# A nanobody on the helices of a DUF4351 protein

We start with a nanobody that sits against a largely helical surface of its target, a DUF4351 domain-containing protein from a Planctomycetaceae bacterium.

Target sequence: MRESVTYQAILEEGREEGGIRELHRMILRQGRVRFGEADEAVRQQIEAIRDIDRLEDLTERLVIVSSWDELMA

Starting nanobody: QVQLVESGGGLVQAGGSLRLSCAASGITSFIRVVGWYRQAPGKERELVAGIRSSDGSTYYADSVKGRFTISRDNAKNTVYLQMNSLKPEDTAVYYCAALSFFRGPEMYWGQGTQVTVSS

Structure prediction before any mutation:
Amino acid sequence: MRESVTYQAILEEGREEGGIRELHRMILRQGRVRFGEADEAVRQQIEAIRDIDRLEDLTERLVIVSSWDELMA
Amino acid sequence: QVQLVESGGGLVQAGGSLRLSCAASGITSFIRVVGWYRQAPGKERELVAGIRSSDGSTYYADSVKGRFTISRDNAKNTVYLQMNSLKPEDTAVYYCAALSFFRGPEMYWGQGTQVTVSS
Repeated sequence: MRESVTYQAILEEGREEGGIRELHRMILRQGRVRFGEADEAVRQQIEAIRDIDRLEDLTERLVIVSSWDELMA
Repeated sequence: QVQLVESGGGLVQAGGSLRLSCAASGITSFIRVVGWYRQAPGKERELVAGIRSSDGSTYYADSVKGRFTISRDNAKNTVYLQMNSLKPEDTAVYYCAALSFFRGPEMYWGQGTQVTVSS
């Protein structure tokens, strides 16, 4: 049975697409809870970002901003 | 994985001060951001202040700038919210939240602590 895998382990195994997908999902899910559903333009902006460092920065900033506009600025 | 416990709430007169604590336990070394939120009856939960581990940067809502200060003590795995010059409109349940990157990015929430400011 597969044990839980840390985010760091996913990145180390060269599965960058999985890490990107997890970050996209986290941003959209947590932003929905905090700011309401992202419109299609915002969703597409987020899903077009593939730089993991930038996605991690957005995920961290999500906790300290107050709107989708502030997050994406 | 991460448990957050808020403390320090209570009843205080307008103009007074309180210091809230958010003690983290469990797997805490992957926490990247801690934020303080508040929710008054009949209102939506709002972000009050936040602090990032990576660069120590802070955020404050306009309604609390100059009055509230967020800080952290890494040795105690605790984040504080010093609340000065309290106003009746600061009355709310205050929640701590943490973003952790241990088993994927996850947000953890405390149970909340009541702050009541009387005039």

Residues are numbered sequentially along each chain, not by an antibody scheme. Every structure and outcome here is a computer prediction, with no laboratory measurement behind it.

The binder brings arginines to an acidic patch: R32 in CDR1 forms salt bridges with target E56 and E60, and R52 in CDR2 with target D57 and E60. Nearby, binder V33 rests against target E60 and V63, framework L47 against target R34 and V63, and binder Y59 against target I64.

CDR3 supplies the rest. Its L99 meets target T59 and E60, its F101 target L23, E56 and T59, its P105 target L23 and M26, and its M107 target Q30. The backbone of binder F102 hydrogen-bonds to that of target Y7.

Each mutant changes the binder and is compared with the running best, which for now is this design.

## CDR3 and its neighbours in CDR1 and CDR2

Our first mutant, F102G, is predicted to bind about as tightly as the start. The backbone hydrogen bond to target Y7 gives way to a glancing contact with target Q8. Apparently neither that bond nor the ring is essential, but with nothing gained we keep the starting design.

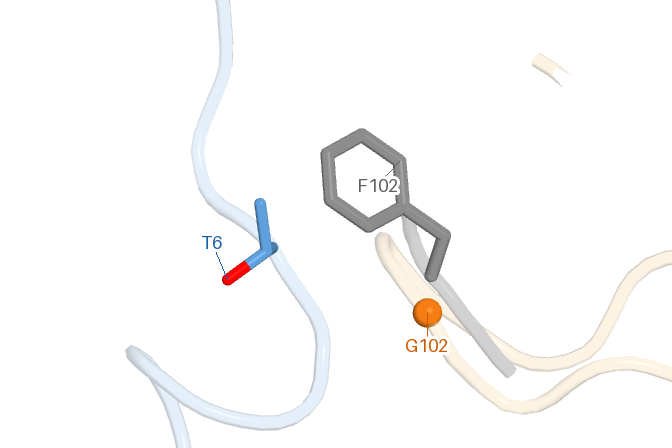
F102G near target T6, with the old side chain in gray, the new one in orange and target residues in blue. Here and below, any dashes link polar atoms that lie close in one sampled model; the description keeps to bonds found in a majority of the models.

G35D with R52Y gives a large predicted loss, and the mutant cannot be placed reliably on the target. Binder G35 had no consistent contact, whereas R52 paired with target D57 and E60 and lay against I64. Tyrosine cannot make those salt bridges, and aspartate adds negative charge near an acidic surface. Either could be responsible.

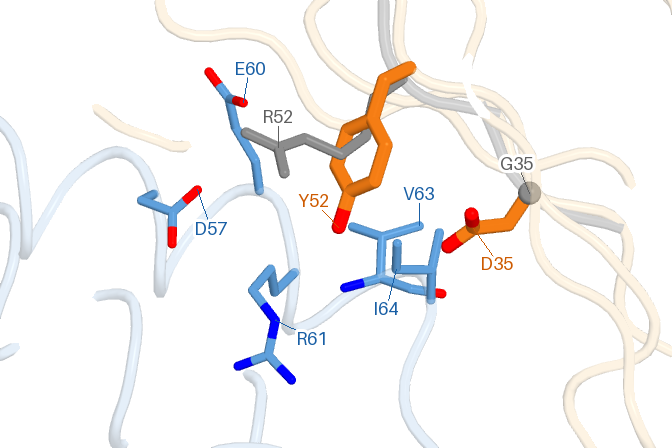
R52Y and G35D laid onto the earlier pose, with target D57, E60, R61, V63 and I64.

With P105K, the nanobody is expected to be a much weaker binder, and its position becomes uncertain. The proline lay against target L23 and M26. A long, charged lysine is probably a poor partner for those nonpolar side chains, and it also removes proline's restraint on the loop.

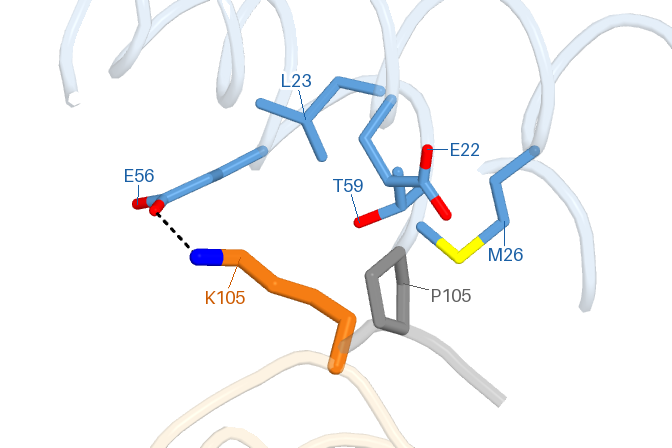
P105K among target E22, L23, M26, E56 and T59.

Next come G50K and S54I, together predicted to bind far more weakly. Binder G50 only brushed target I64, and S54 only brushed target E60. A lysine may not fit where glycine sat, but with two mutations and no dependable pose, we cannot assign the blame.

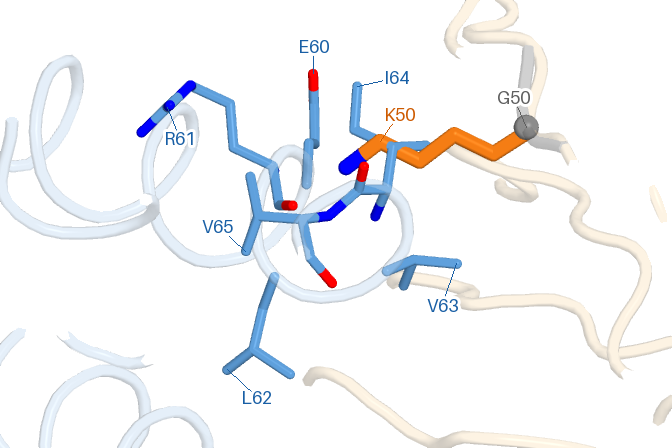
G50K laid onto the earlier pose, beside target residues E60 through V65.

P105F is a predicted loss, again without a trustworthy pose. Phenylalanine is nonpolar, like the target L23 and M26 that the proline touched, so matching their chemistry seems insufficient. Shape or loop rigidity may matter too.

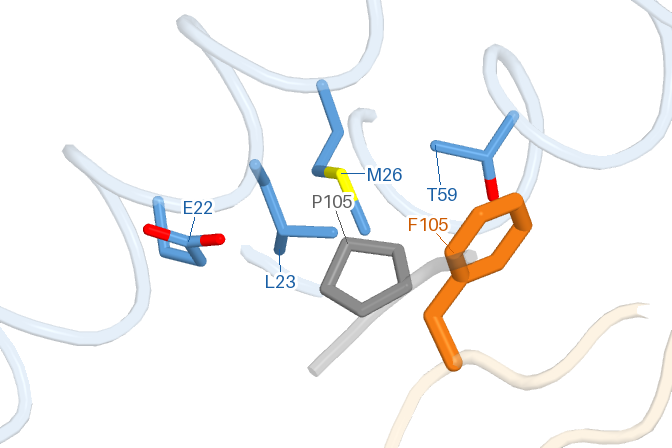
P105F with target E22, L23, M26 and T59.

Combining G35W and F102I yields what is expected to be a far weaker binder, with no clear placement. Binder F102, which made the backbone bond to target Y7, has already tolerated glycine. That casts suspicion on the bulky tryptophan at the formerly contact-free position 35, though this mutant does not isolate it.

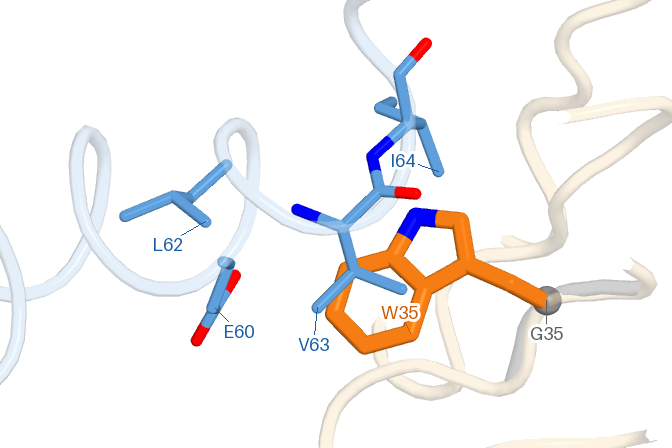
G35W laid onto the earlier pose, near target E60, L62, V63 and I64.

R103D leaves predicted binding essentially unchanged. The arginine grazed target T6 and Y7, and the aspartate makes no lasting contact. Reversing a charge seems to matter little this far out, and the starting design remains the running best.

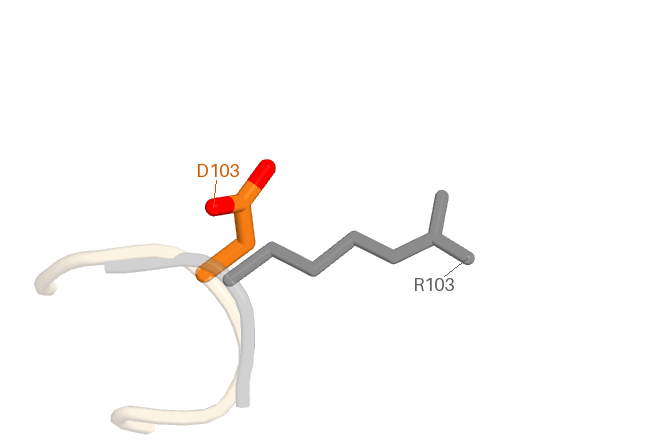
R103D, with the old binder laid onto the new pose and no target residue close enough to draw.

## The rim and the centre of the interface

T58Y with E106W brings a predicted gain. Binder T58 had no regular contact, and the tyrosine now just reaches target I64. The tryptophan skims target M26, as the glutamate did, while binder R32 loses its salt bridge to target E56.

Aromatic rings may suit these nonpolar edges, and removing a negative charge may help against an acidic target. The contacts are too light to settle that, or to credit either mutation alone. We carry both forward as the new running best.

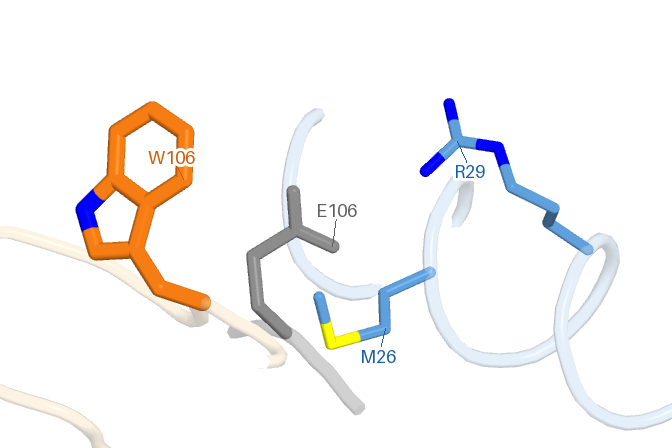
E106W beside target M26 and R29.

V33K is predicted to bind much more weakly, and no convincing pose emerges. The valine sat against target E60 and V63. Lysine might seem a natural partner for the glutamate, but this central spot probably lacks room for a long, charged side chain.

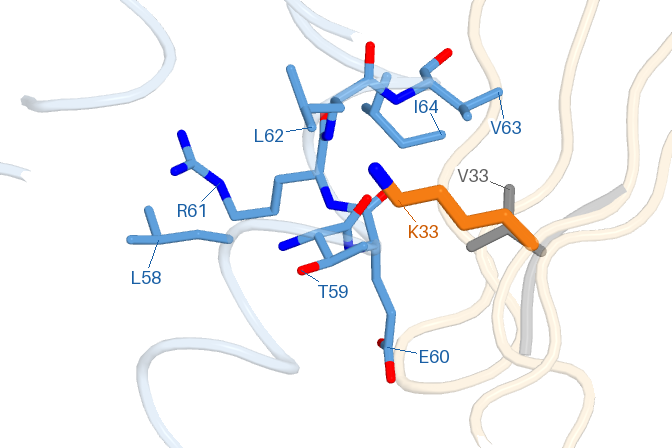
V33K laid onto the earlier pose, facing target residues L58 through I64.

L99F is expected to make a weaker binder. Leucine contacted target T59 and E60; phenylalanine keeps T59 but trades E60 for M26 and V63. Binder R52 also ends up near target R61, another positive charge. The larger ring may be nudging the interface out of its preferred alignment.

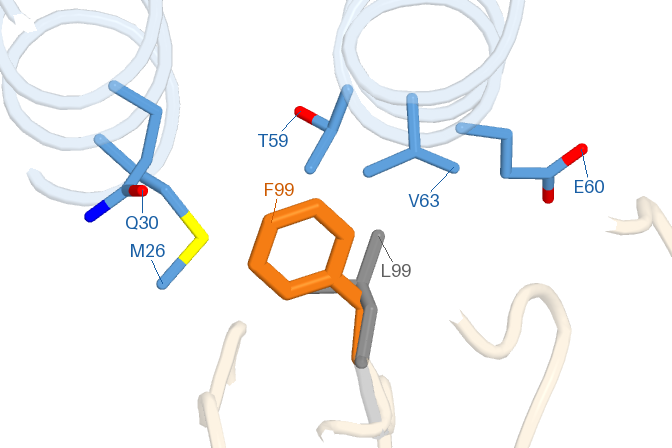
L99F among target M26, Q30, T59, E60 and V63.

With S53L, the nanobody is predicted to bind more tightly. Neither serine nor leucine makes steady contact with the target, so the contacts do not explain it; an effect on the shape of CDR2 is only a guess. S53L joins T58Y and E106W in the running best.

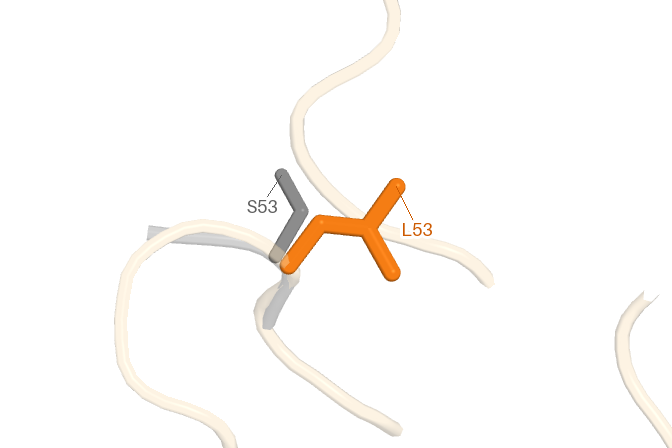
S53L, with no target residue near enough to be drawn.

## Around target E60 and V63

R52E produces a large predicted loss and leaves the pose unresolved. The arginine formed salt bridges with target D57 and E60 and lay against E60 and I64. Glutamate removes those pairings and would face acids with another acid, so repulsion probably adds to the cost.

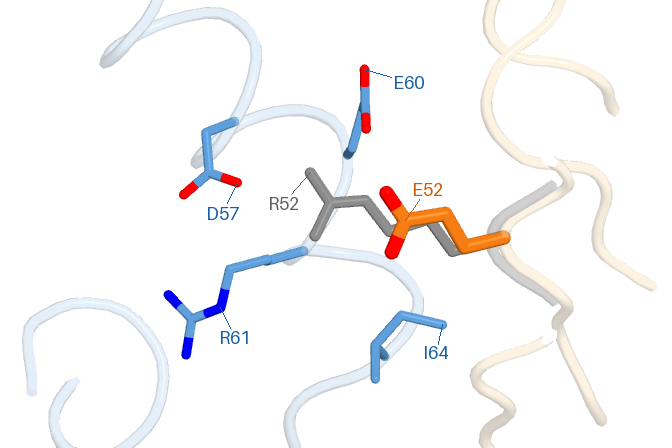
R52E laid onto the earlier pose, with target D57, E60, R61 and I64.

G35Y is predicted to bind more weakly. Where glycine had no stable contact, tyrosine presses against target V63. Binder Y59 also gains contact with V63, and binder S57 with target I64. But binder L47 loses V63, and R52 loses its salt bridges to target D57 and E60. The ring seems to make room for itself at the expense of more valuable interactions.

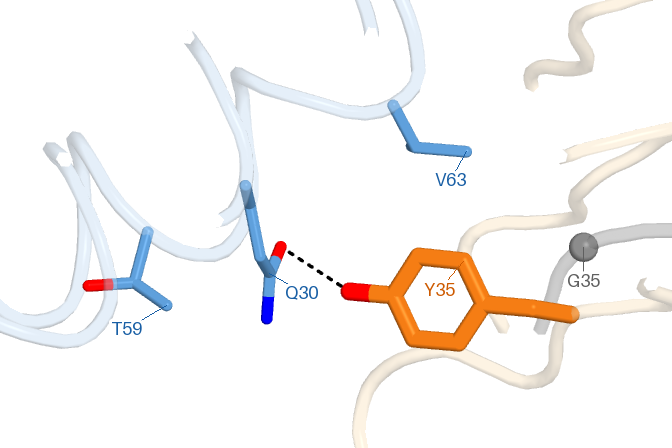
G35Y with target Q30, T59 and V63.

The pair R32Y and W106V is expected to be a much weaker binder, with no reliable placement. In the running best, R32 lies against target E60 and W106 lightly touches target M26. The mutant gives up both a positive charge by the acidic patch and a large ring at the rim, and we cannot separate their effects.

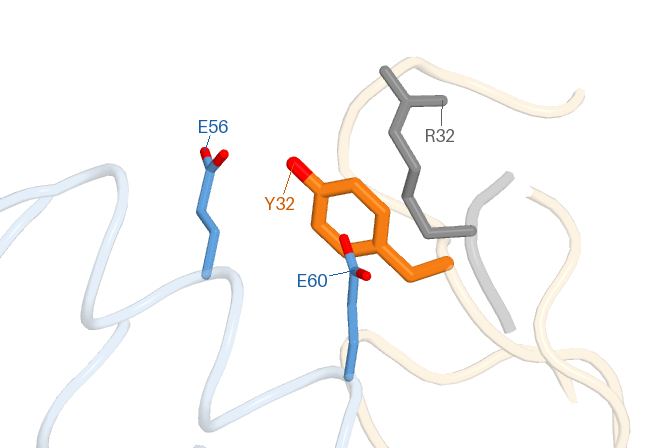
R32Y laid onto the earlier pose, near target E56 and E60.

For V33E, the predicted loss is large, and the pose is again uncertain. Glutamate replaces the valine that touched target E60 and V63, putting like charges close together. Since lysine was also predicted to bind far more weakly, the shared problem is probably length or the burial of any charge.

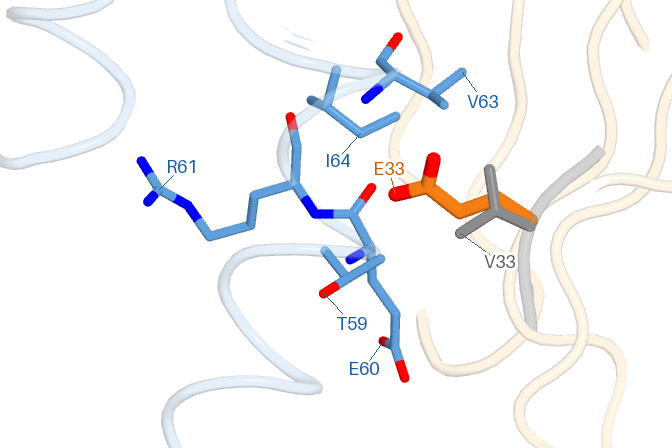
V33E laid onto the earlier pose, with target T59, E60, R61, V63 and I64.

## The M26 patch and the E60 patch

P105F, now made in the current running best, is again a predicted loss. This time there is a pose to read. Proline touches target E22, L23 and M26, whereas phenylalanine keeps M26, leaves the others and reaches target T59. Binder R52 also draws near the like-charged target R61. The ring appears to fit differently enough to disturb distant contacts.

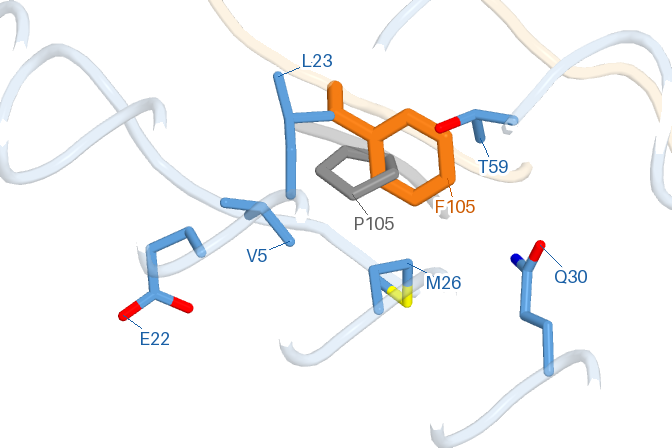
P105F among target V5, E22, L23, M26, Q30 and T59.

P105G is also expected to be a weaker binder. The proline's contacts with target E22, L23 and M26 shrink to a faint touch on M26. Taking lysine, phenylalanine and glycine together, we can infer that this position favors proline's compact, rigid ring.

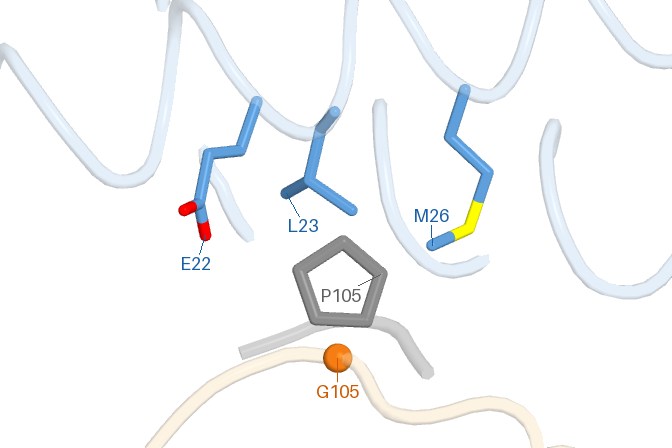
P105G beside target E22, L23 and M26.

R52F is predicted to bind far more weakly and finds no settled pose. Phenylalanine could in principle cover target I64 as arginine did, but it cannot pair with target D57 and E60. Even without glutamate's repulsion the predicted loss is large, which suggests that the positive charge itself matters.

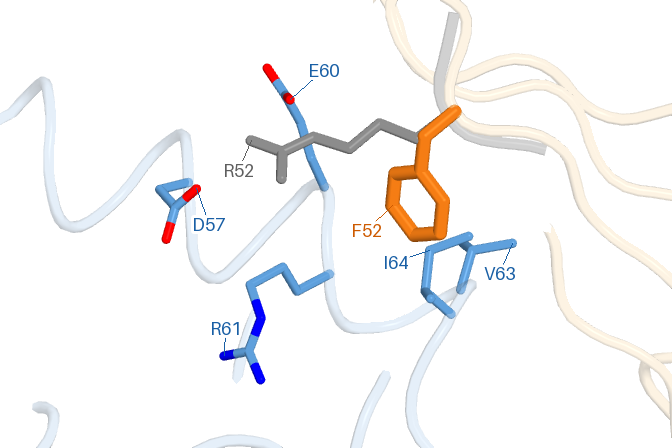
R52F laid onto the earlier pose, with target D57, E60, R61, V63 and I64.

V33T gives a predicted gain. Threonine keeps the valine's contacts with target E60 and V63, although a hydrogen bond between binder Y59 and target R34, present in the running best, disappears. Threonine has nearly valine's shape and no charge, which probably lets it fit where lysine and glutamate do not. Its hydroxyl may suit the polar surroundings, but the contacts do not show why it comes out ahead. We keep it.

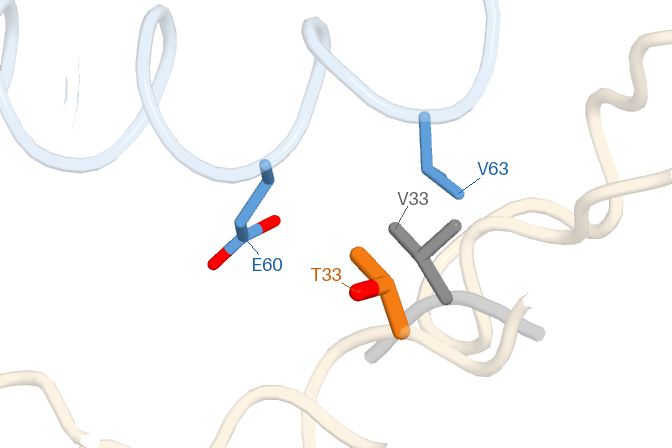
V33T against target E60 and V63.

## What this target wants from a binder

The best design overall carries V33T, S53L, T58Y and E106W. It is predicted to bind far more tightly than the start, with a confidently modelled interface.

Final nanobody: QVQLVESGGGLVQAGGSLRLSCAASGITSFIRTVGWYRQAPGKERELVAGIRLSDGSYYYADSVKGRFTISRDNAKNTVYLQMNSLKPEDTAVYYCAALSFFRGPWMYWGQGTQVTVSS

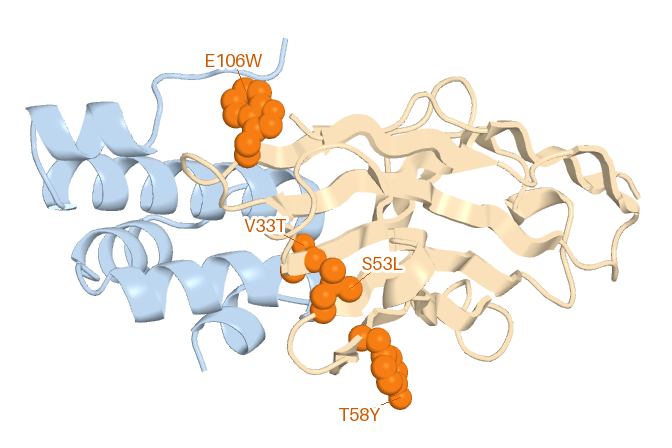
The final complex, with the target in pale blue, the binder in pale orange and side chains that differ from the start as orange spheres.

The predictions favor positive charge facing the acidic patch. Binder R52 bridges to target D57 and E60, and neither an acid nor an aromatic ring substitutes for it. Binder R32 also pairs with E60 in the final design, though it was never changed alone.

At the centre, they favor a close fit over bulk: a small, uncharged threonine at binder position 33 against target E60 and V63, glycine at 35, leucine at 99 against target T59 and E60, and proline at 105 against target E22, L23 and M26. Binder L47, Y59, F101 and M107 complete the contact surface, but were not varied.

The periphery offers more freedom. Binder positions 102 and 103 each tolerate a drastic change, while leucine at 53 and the aromatic pair at 58 and 106 are favored despite little or no direct contact. What the predictions warn against is removing R52, placing charge at 33 or 105, giving up that proline, or crowding 35, 99 or 105 with an aromatic ring.